Scientist: The target is a peptidase inhibitor family I36 protein from Fodinicola feengrottensis: MRKGIYALLAASMAMALYAPALPAAAAPQPTRPQTVRPMDPDGLLWAYSDANFSGRSCSWGGDSAGWSSCGFNDVASSVRNNGYTGQYDAVRFFKDGNYSGPSMCLSRGDSWSNLANQRWSDGSNANDSISSHFWTHLCS

The starting design is a 71-residue minibinder: MKEVIKELEKLLKAGKFNDAAKLLAKFLKEEGFSLQQQMRITKMYYDLLAEYPGEYPKALEKFYEFVKSQQ

Structure prediction before any mutation:
């Protein structure tokens, strides 16, 4: 009976007061399985291997002619433009390396939580197909 | 080169942005620009289109001068 009483006591004493806040102390890493925007910009483009800003990630503060540098060529399933406000704060993505092939553009503060819902300029699916990007003036 | 610029203008005015991008890429490869030159020219293309939204003759005039400077 010691385990049953022990479990009951521990649960009723500690967790009754603590139940709503248990994840708060170990609050989710800023890995964003939730909302599409962070509270504060960090100046970075973020890419994630899974939808909803989950899985492995890579980030860039500048342009990249090839996402293979962090193992992310044709990998991303979600992206977030967490750039600072500025003249060159939009991101143009390309299907092929070296700014080649179809493109699409993401404004500062915006995100795509599931690239399977996005299409390249040629109509093909954007999931797992981004290879390069540069920062640009605006999405025109 | 001027012929390509005129065709780009035609495609952009018709809203055929993907066709214009394909034409640009073909032109850059055929002219023998290095990979780094092609990347710079492509970035300038999109930057000028964004700077002069809907003003395709103006954007492409500045683009043409930039391409010449890369040769």
């Amino acid at each position: 009976m010691r385990k049953g009483i022990y479990a009951l006591l521990a649960a009723s004493m500690a967790m009754a007061l603590y139940a709503p806040a248990l994840p708060a102390a170990a609050a989710p890493q800023p890995t964003r399985p939730q909302t599409v925007r962070p509270m504060d910009p960090d100046g970075l483009l973020w890419a994630y291997s899974d939808a909803n800003f989950s899985g492995r990630s890579c980030s860039w503060g500048g342009d990249s002619a090839g996402w293979s540098s962090c193992g992310f060529n044709d990998v991303a399933s979600s992206v977030r433009n967490n750039g600072y406000t500025g003249q060159y704060d939009a991101v143009r993505f390309f299907k092929d390396g070296n700014y080649s092939g179809p493109s699409m553009c993401l404004s500062r503060g915006d995100s795509w939580s599931n690239l399977a819902n996005q299409r390249w300029s040629d109509g093909s699916n954007a999931n797992d197909s981004i290879s390069s990007h540069f920062w640009t003036h605006l999405c025109s | 080169m001027k012929e390509v610029i005129k065709e780009l203008e035609k495609l952009l005015k018709a809203g055929k942005f993907n066709d214009a991008a394909k034409l640009l890429a073909k032109f850059l490869k055929e002219e023998g620009f290095s990979l780094q030159q092609q990347m710079r020219i492509t970035k300038m293309y999109y930057d000028l289109l964004a700077e002069y939204p809907g003003e395709y003759p103006k954007a492409l005039e500045k683009f043409y001068e930039f391409v010449k400077s890369q040769q």

How does it sit on the target?

Colleague: Mostly through helix 3. Binder L35 lies against target N98, M39 against target A65, N98 and Y99, and Y46 against target R92, F94 and F134. Binder K43 touches target F134 and hydrogen-bonds to the backbone of target W135, while D47 hydrogen-bonds to target T136. From helix 2, binder N18 hydrogen-bonds to target S121 and touches target D122. Every structure and effect on binding here is computed rather than measured.

Scientist: Do L35T, Y46W and D47N together reduce the binder's affinity?

Colleague: No, predicted affinity rises greatly, and all three carry forward. T35 still touches target N98, N47 keeps the hydrogen bond to target T136, and the larger ring of W46 meets target R92 and F134 but not F94. Binder K43 trades its backbone hydrogen bond for a salt bridge with target D63. This round alone cannot divide the credit.

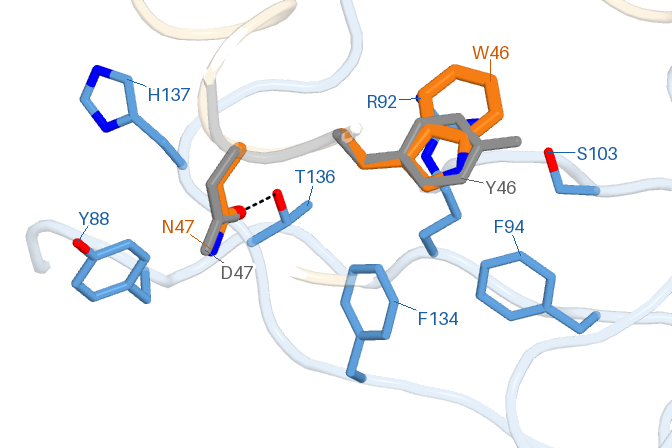
Y46W and D47N near target Y88, R92, F94, F134 and T136, with old side chains gray, new ones orange and target residues blue. Only one of the repeated predictions is pictured each time, with dashes for its possible hydrogen bonds; the description keeps to bonds found in a majority of the models.

Scientist: Is A50F bad news for binding?

Colleague: Yes, predicted binding suffers badly, so A50 stays. Its methyl group rests against target H137 and L138, whereas the phenylalanine variant has no reliable placement. The ring may be hard to accommodate in this particular design.

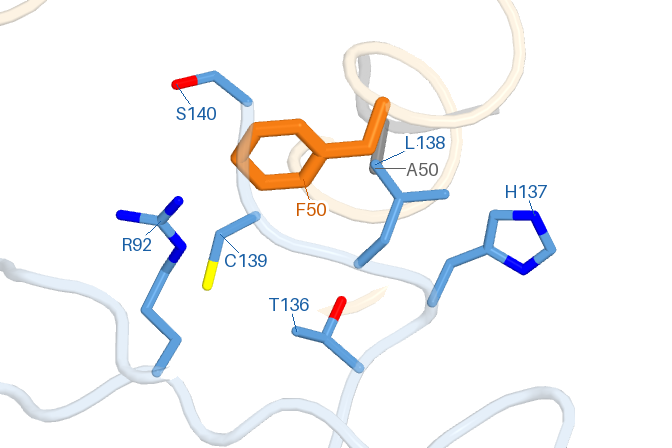
A50F near target H137, L138, C139 and S140.

Scientist: Could you say whether P53S is a favourable change?

Colleague: Yes, it is predicted to be favourable, and it joins the best design so far. Neither residue makes lasting contact with the target from this binder loop, so the contacts don't explain the gain.

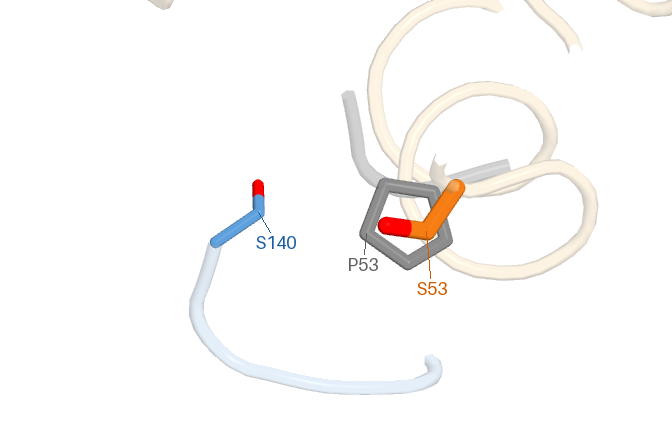
P53S with target S140.

Scientist: With S53 in place, does A50F reduce affinity?

Colleague: Yes, computed affinity again falls sharply, and alanine remains. Its packing against target H137 and L138 gives way to an uncertain pose, so the loop replacement does not rescue the ring.

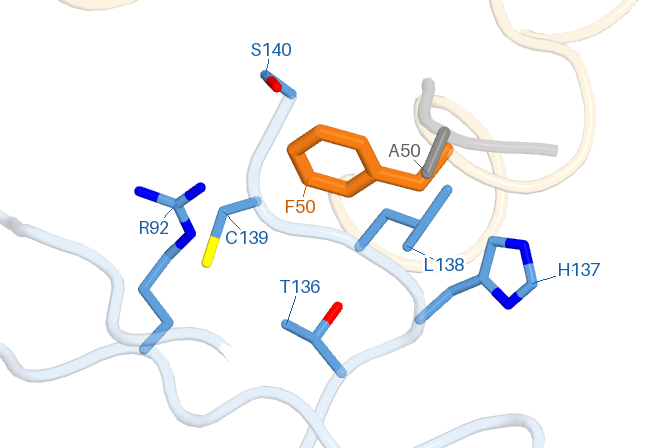
A50F beside target R92 and T136 through S140.

Scientist: Is A50K bad news, then?

Colleague: Yes, modelled binding suffers heavily, and it is discarded. Lysine puts a long, charged chain where alanine meets target H137 and L138, and no convincing complex emerges. Charge may be a poor match for that leucine.

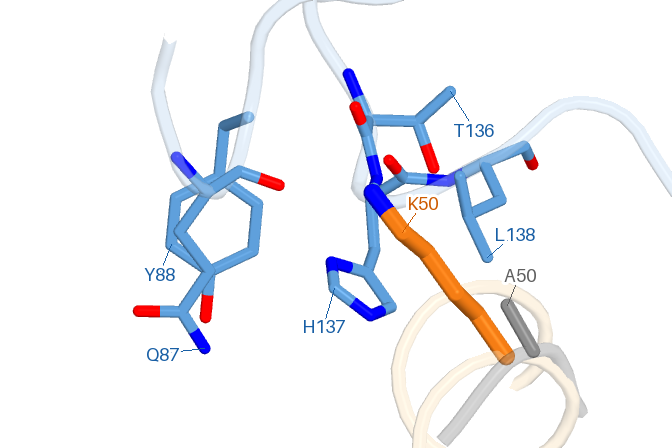
A50K laid onto the earlier design's pose, near target Y88, H137 and L138.

Scientist: Is N47Q a favourable replacement?

Colleague: No, it is predicted to be strongly unfavourable, so N47 stays. In the best design so far, N47 touches target Y88 and hydrogen-bonds to target T136 and the backbone of target H137. Glutamine keeps only the Y88 contact. Its extra methylene probably carries the same amide out of hydrogen-bonding position.

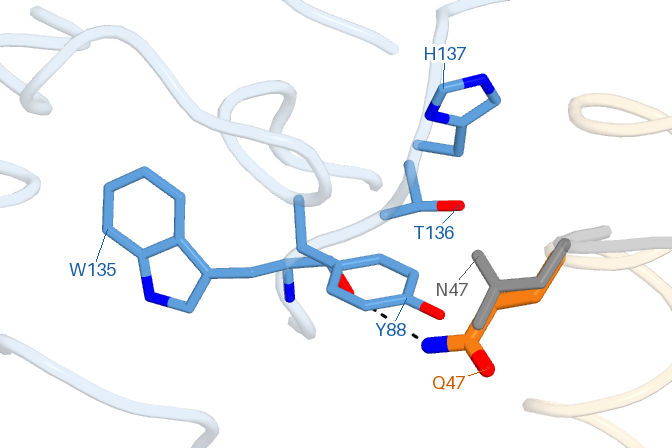
N47Q among target Y88, W135, T136 and H137.

Scientist: Do M39K and N47D together reduce affinity?

Colleague: Yes, expected affinity drops steeply, and neither is kept. The binder has no dependable pose. Lysine brings charge to where M39 nestles against target A65, N98 and Y99, and aspartate lacks the hydrogen-bond donor that N47 offers near target T136 and H137. Either could contribute.

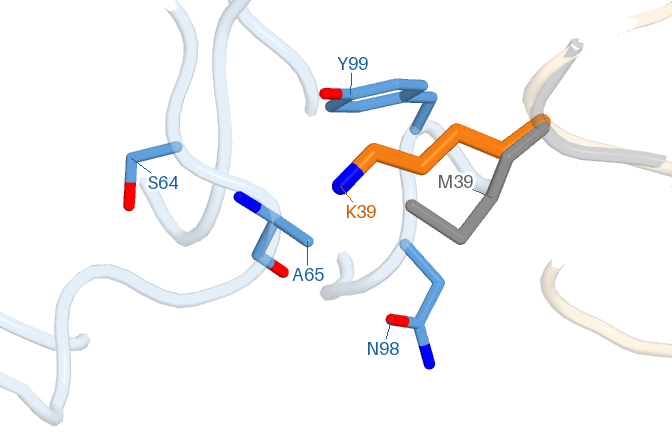
M39K laid onto the earlier design's pose, near target A65, N98 and Y99.

Scientist: Are M39K, K43E and N47V together bad news?

Colleague: Yes, predicted binding is far weaker, and all three are dropped. With no trustworthy pose, only the old contacts offer clues. M39K charges a packing site, K43E puts a negative charge by its former partner, the acidic target D63, and valine's side chain cannot hydrogen-bond to target T136. Their separate costs are unknown.

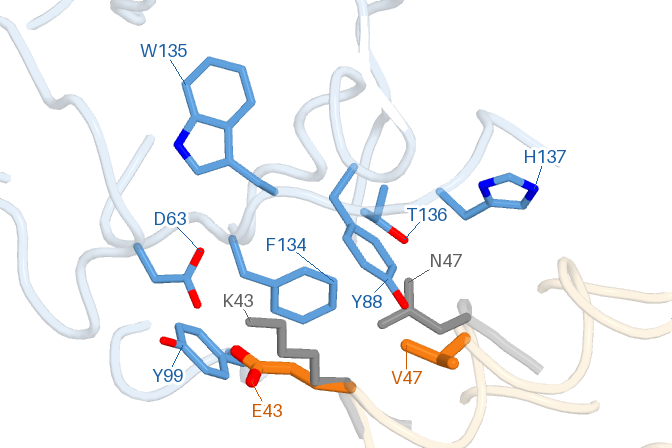
N47V and K43E laid onto the earlier design's pose, near target D63, Y88, F134 and T136.

Scientist: Would you call F17P favourable?

Colleague: Yes, computed binding improves, and P17 is carried forward. Neither residue holds a contact with the target from this spot in helix 2. Proline restricts the backbone and might adjust the helix, but the interface offers no explanation.

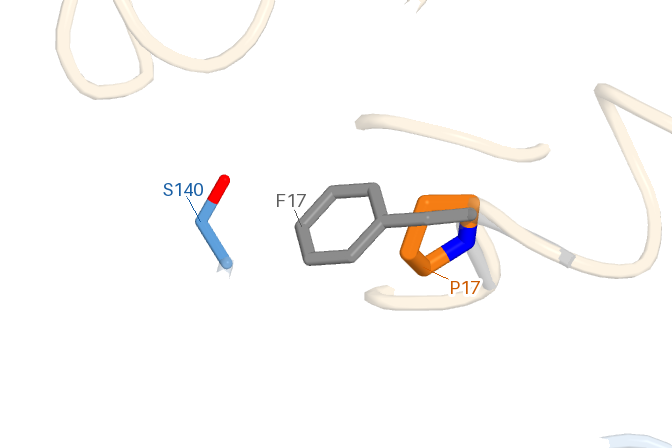
F17P with target S140, the old binder laid onto the new pose.

Scientist: Do M39L, T42I and K43L together reduce affinity?

Colleague: Yes, predicted affinity decreases greatly, so none is adopted. The binder's placement becomes uncertain. L39 is branched where methionine fits against target A65, N98 and Y99, I42 adds bulk where threonine meets target F94, and L43 cannot form the salt bridge with target D63. Any of these might matter.

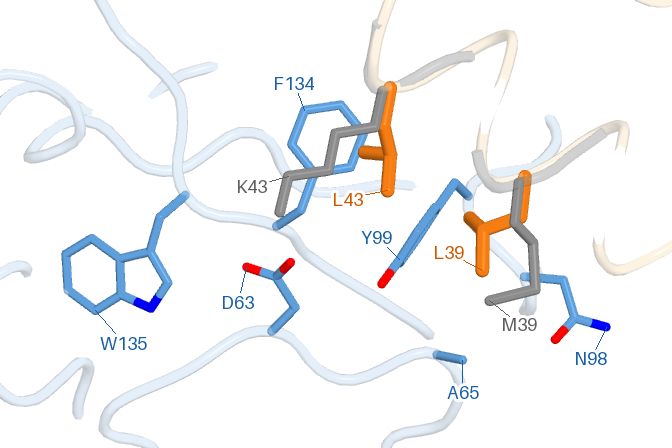
K43L and M39L laid onto the earlier design's pose, near target D63, A65, Y99 and F134.

Scientist: Is going back with W46Y bad news?

Colleague: Yes, modelled binding suffers, and W46 stays. Tyrosine keeps the contacts with target R92 and F134 and adds target F94, while binder N18 regains its hydrogen bond to target S121. The added contacts don't account for a loss, but tryptophan's broader ring may cover the arginine and phenylalanine better.

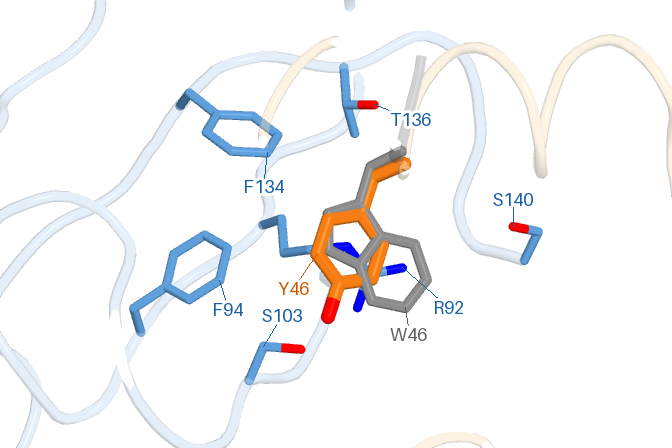
W46Y near target R92, F94, S103 and F134.

Scientist: Is A50S a favourable change?

Colleague: It is predicted to be about neutral, so the best design so far keeps alanine. Serine touches the same target residues, H137 and L138, and its hydroxyl seems tolerated without adding anything.

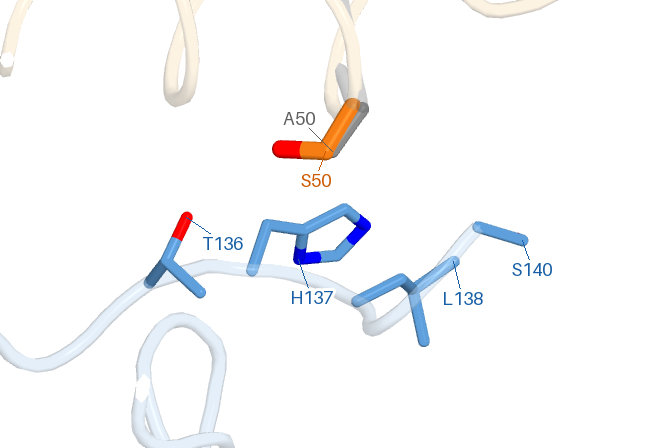
A50S near target T136, H137, L138 and S140.

Scientist: Do N18D and A50F together reduce affinity?

Colleague: No, predicted affinity increases, and both are kept. D18 touches target S121 as asparagine does. F50 gives up alanine's contact with target H137 and lies along target L138, C139 and S140. This design differs from the previous A50F variant by both P17 and D18, so the ring's value apparently depends on one or both.

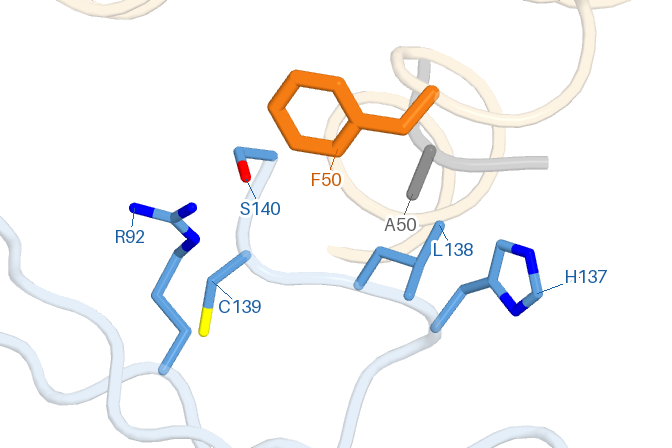
A50F alongside target R92, H137, L138, C139 and S140.

Scientist: Are M39T and W46N bad news for binding?

Colleague: Yes, computed binding suffers severely, and the pair is rejected. No clear pose emerges. Both side chains become smaller and more polar, probably sacrificing packing against target A65, N98 and Y99 at one site and target R92 and F134 at the other.

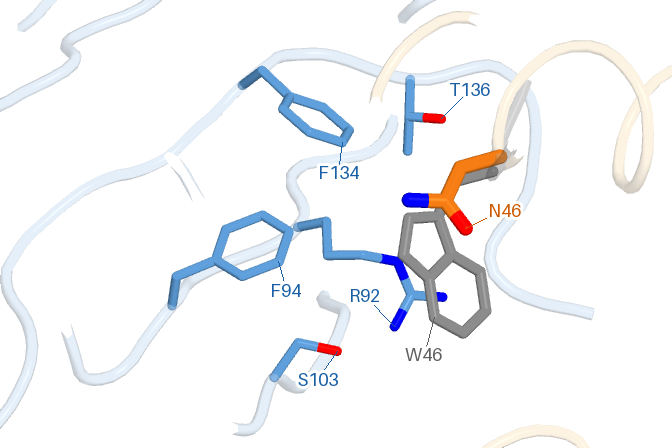
W46N laid onto the earlier design's pose, near target R92, F94 and F134.

Scientist: Could you say whether M39R alone is favourable?

Colleague: No, the prediction is very unfavourable, and M39 stays. The arginine variant cannot be placed with confidence. This round isolates position 39, and suggests that the patch formed by target A65, N98 and Y99 suits methionine's flexible, nonpolar chain better than a larger, charged one.

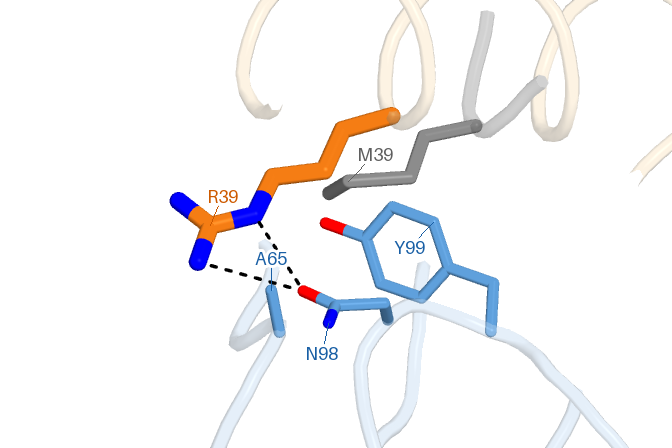
M39R near target A65, N98 and Y99.

Scientist: Does T42I on its own reduce affinity?

Colleague: Yes, expected affinity falls a long way, so T42 remains. Threonine touches target F94, but isoleucine meets target Y99 in a shifted pose. Binder K43 also reaches Y99, and W46 hydrogen-bonds to that residue's backbone and exchanges target R92 for F94. Binder D18 and T35 lose target S121 and N98, respectively. The added bulk or missing hydroxyl seems to reseat the binder.

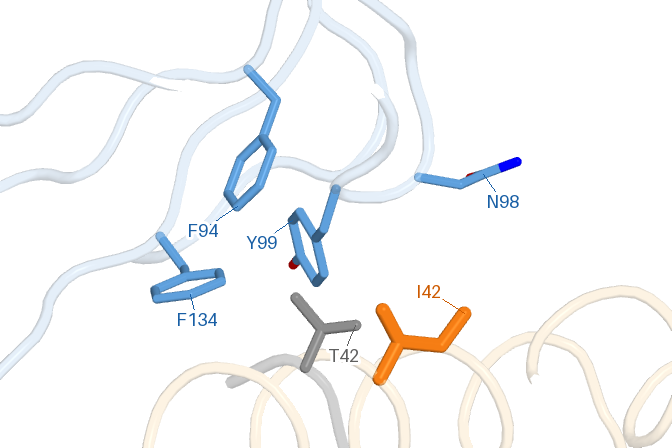
T42I among target F94, N98, Y99 and F134.

Scientist: With D18 and F50 present, is W46Y bad news?

Colleague: Yes, and this time the predicted loss is large, so W46 stays. Tyrosine again touches target F94 as well as R92 and F134, but binder T42 loses its own contact with F94. The preference for tryptophan holds in both backgrounds.

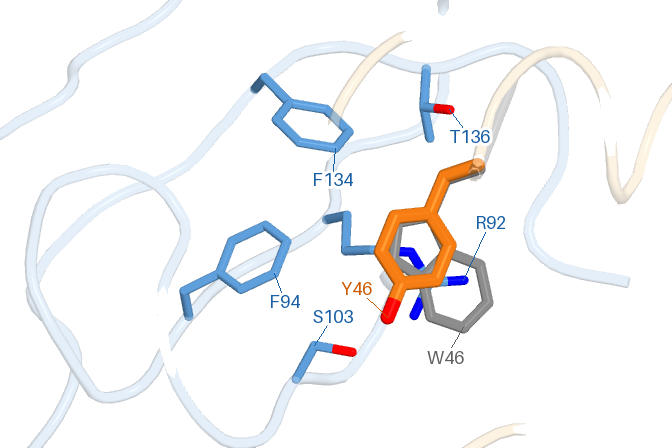
W46Y beside target R92, F94, F134 and T136.

Scientist: Are D18R and F50A favourable together?

Colleague: No, they are computed to be highly unfavourable, and neither is kept. R18 still touches target S121, with the charge reversed. A50 returns to target H137 and L138, leaving target C139 and S140. The charge, the lost ring or both could be responsible.

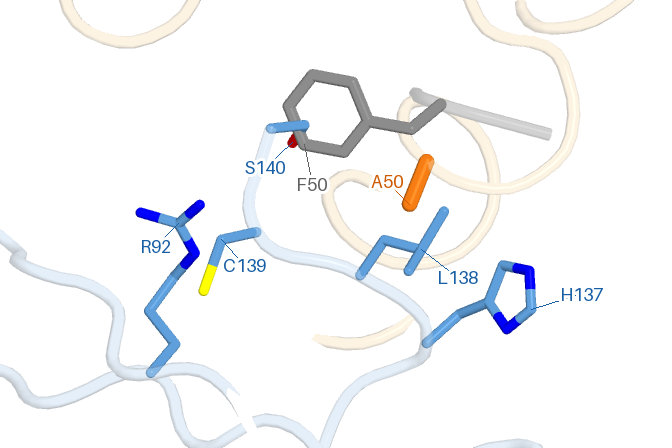
F50A near target H137, L138, C139 and S140.

Scientist: Does D18L reduce affinity?

Colleague: Yes, predicted affinity drops sharply, and D18 stays. Leucine touches target G101 instead of S121, and the binder moves. Its T42 and K43 meet target Y99, T42 leaves target F94, T35 leaves target N98, and W46 swaps target R92 for F94. Aspartate may help hold the binder's orientation, although it shows no salt bridge to explain that.

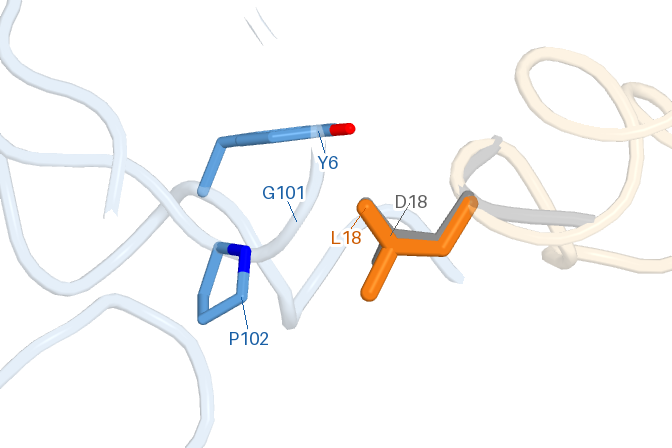
D18L near target Y6, G101 and P102, the old binder laid onto the new pose.

Scientist: Which design is best overall?

Colleague: The one carrying F17P, N18D, L35T, Y46W, D47N, A50F and P53S. It is predicted to bind far better than the start, with a confidently modelled interface. Its sequence is: MKEVIKELEKLLKAGKPDDAAKLLAKFLKEEGFSTQQQMRITKMYWNLLFEYSGEYPKALEKFYEFVKSQQ

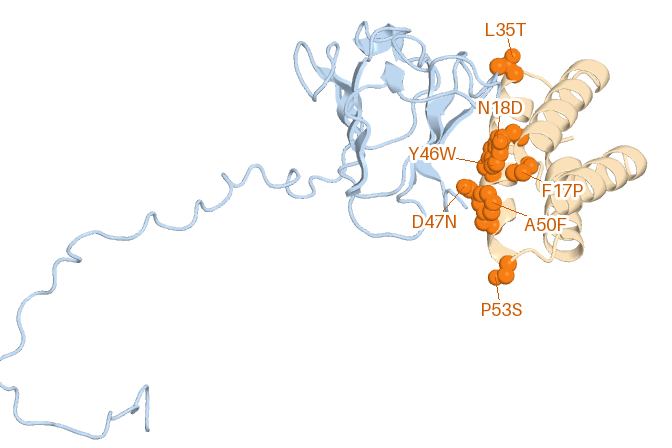
The whole final complex, with the target pale blue, the binder pale orange and side chains that differ from the start as orange spheres.

Scientist: What does this target want from a binder?

Colleague: The predictions favour an interface carried by helix 3, mixing packing with well-placed polar groups. They favour flexible, nonpolar M39 against target A65, N98 and Y99, small T42 against target F94, and positive K43 by target D63 and F134. Position 46 prefers tryptophan's broad ring over target R92 and F134, and position 47 a short amide that touches target Y88 and hydrogen-bonds to target T136. The case for K43 rests on its contacts and on combined replacements, as does that for T35 beside target N98.

F50 along target L138, C139 and S140 is favoured only in the design that also has P17 and D18, the latter beside target S121. In a design with N18, small alanine or serine serves there. Binder P17 and S53 each help without a lasting target contact.

The predictions argue against arginine at 39, isoleucine at 42, lysine at 50 and leucine at 18, and against combinations that remove the charge of K43. Even the conservative-looking N47Q and W46Y lower predicted binding, so the length and shape of a side chain seem to matter along with its chemical class.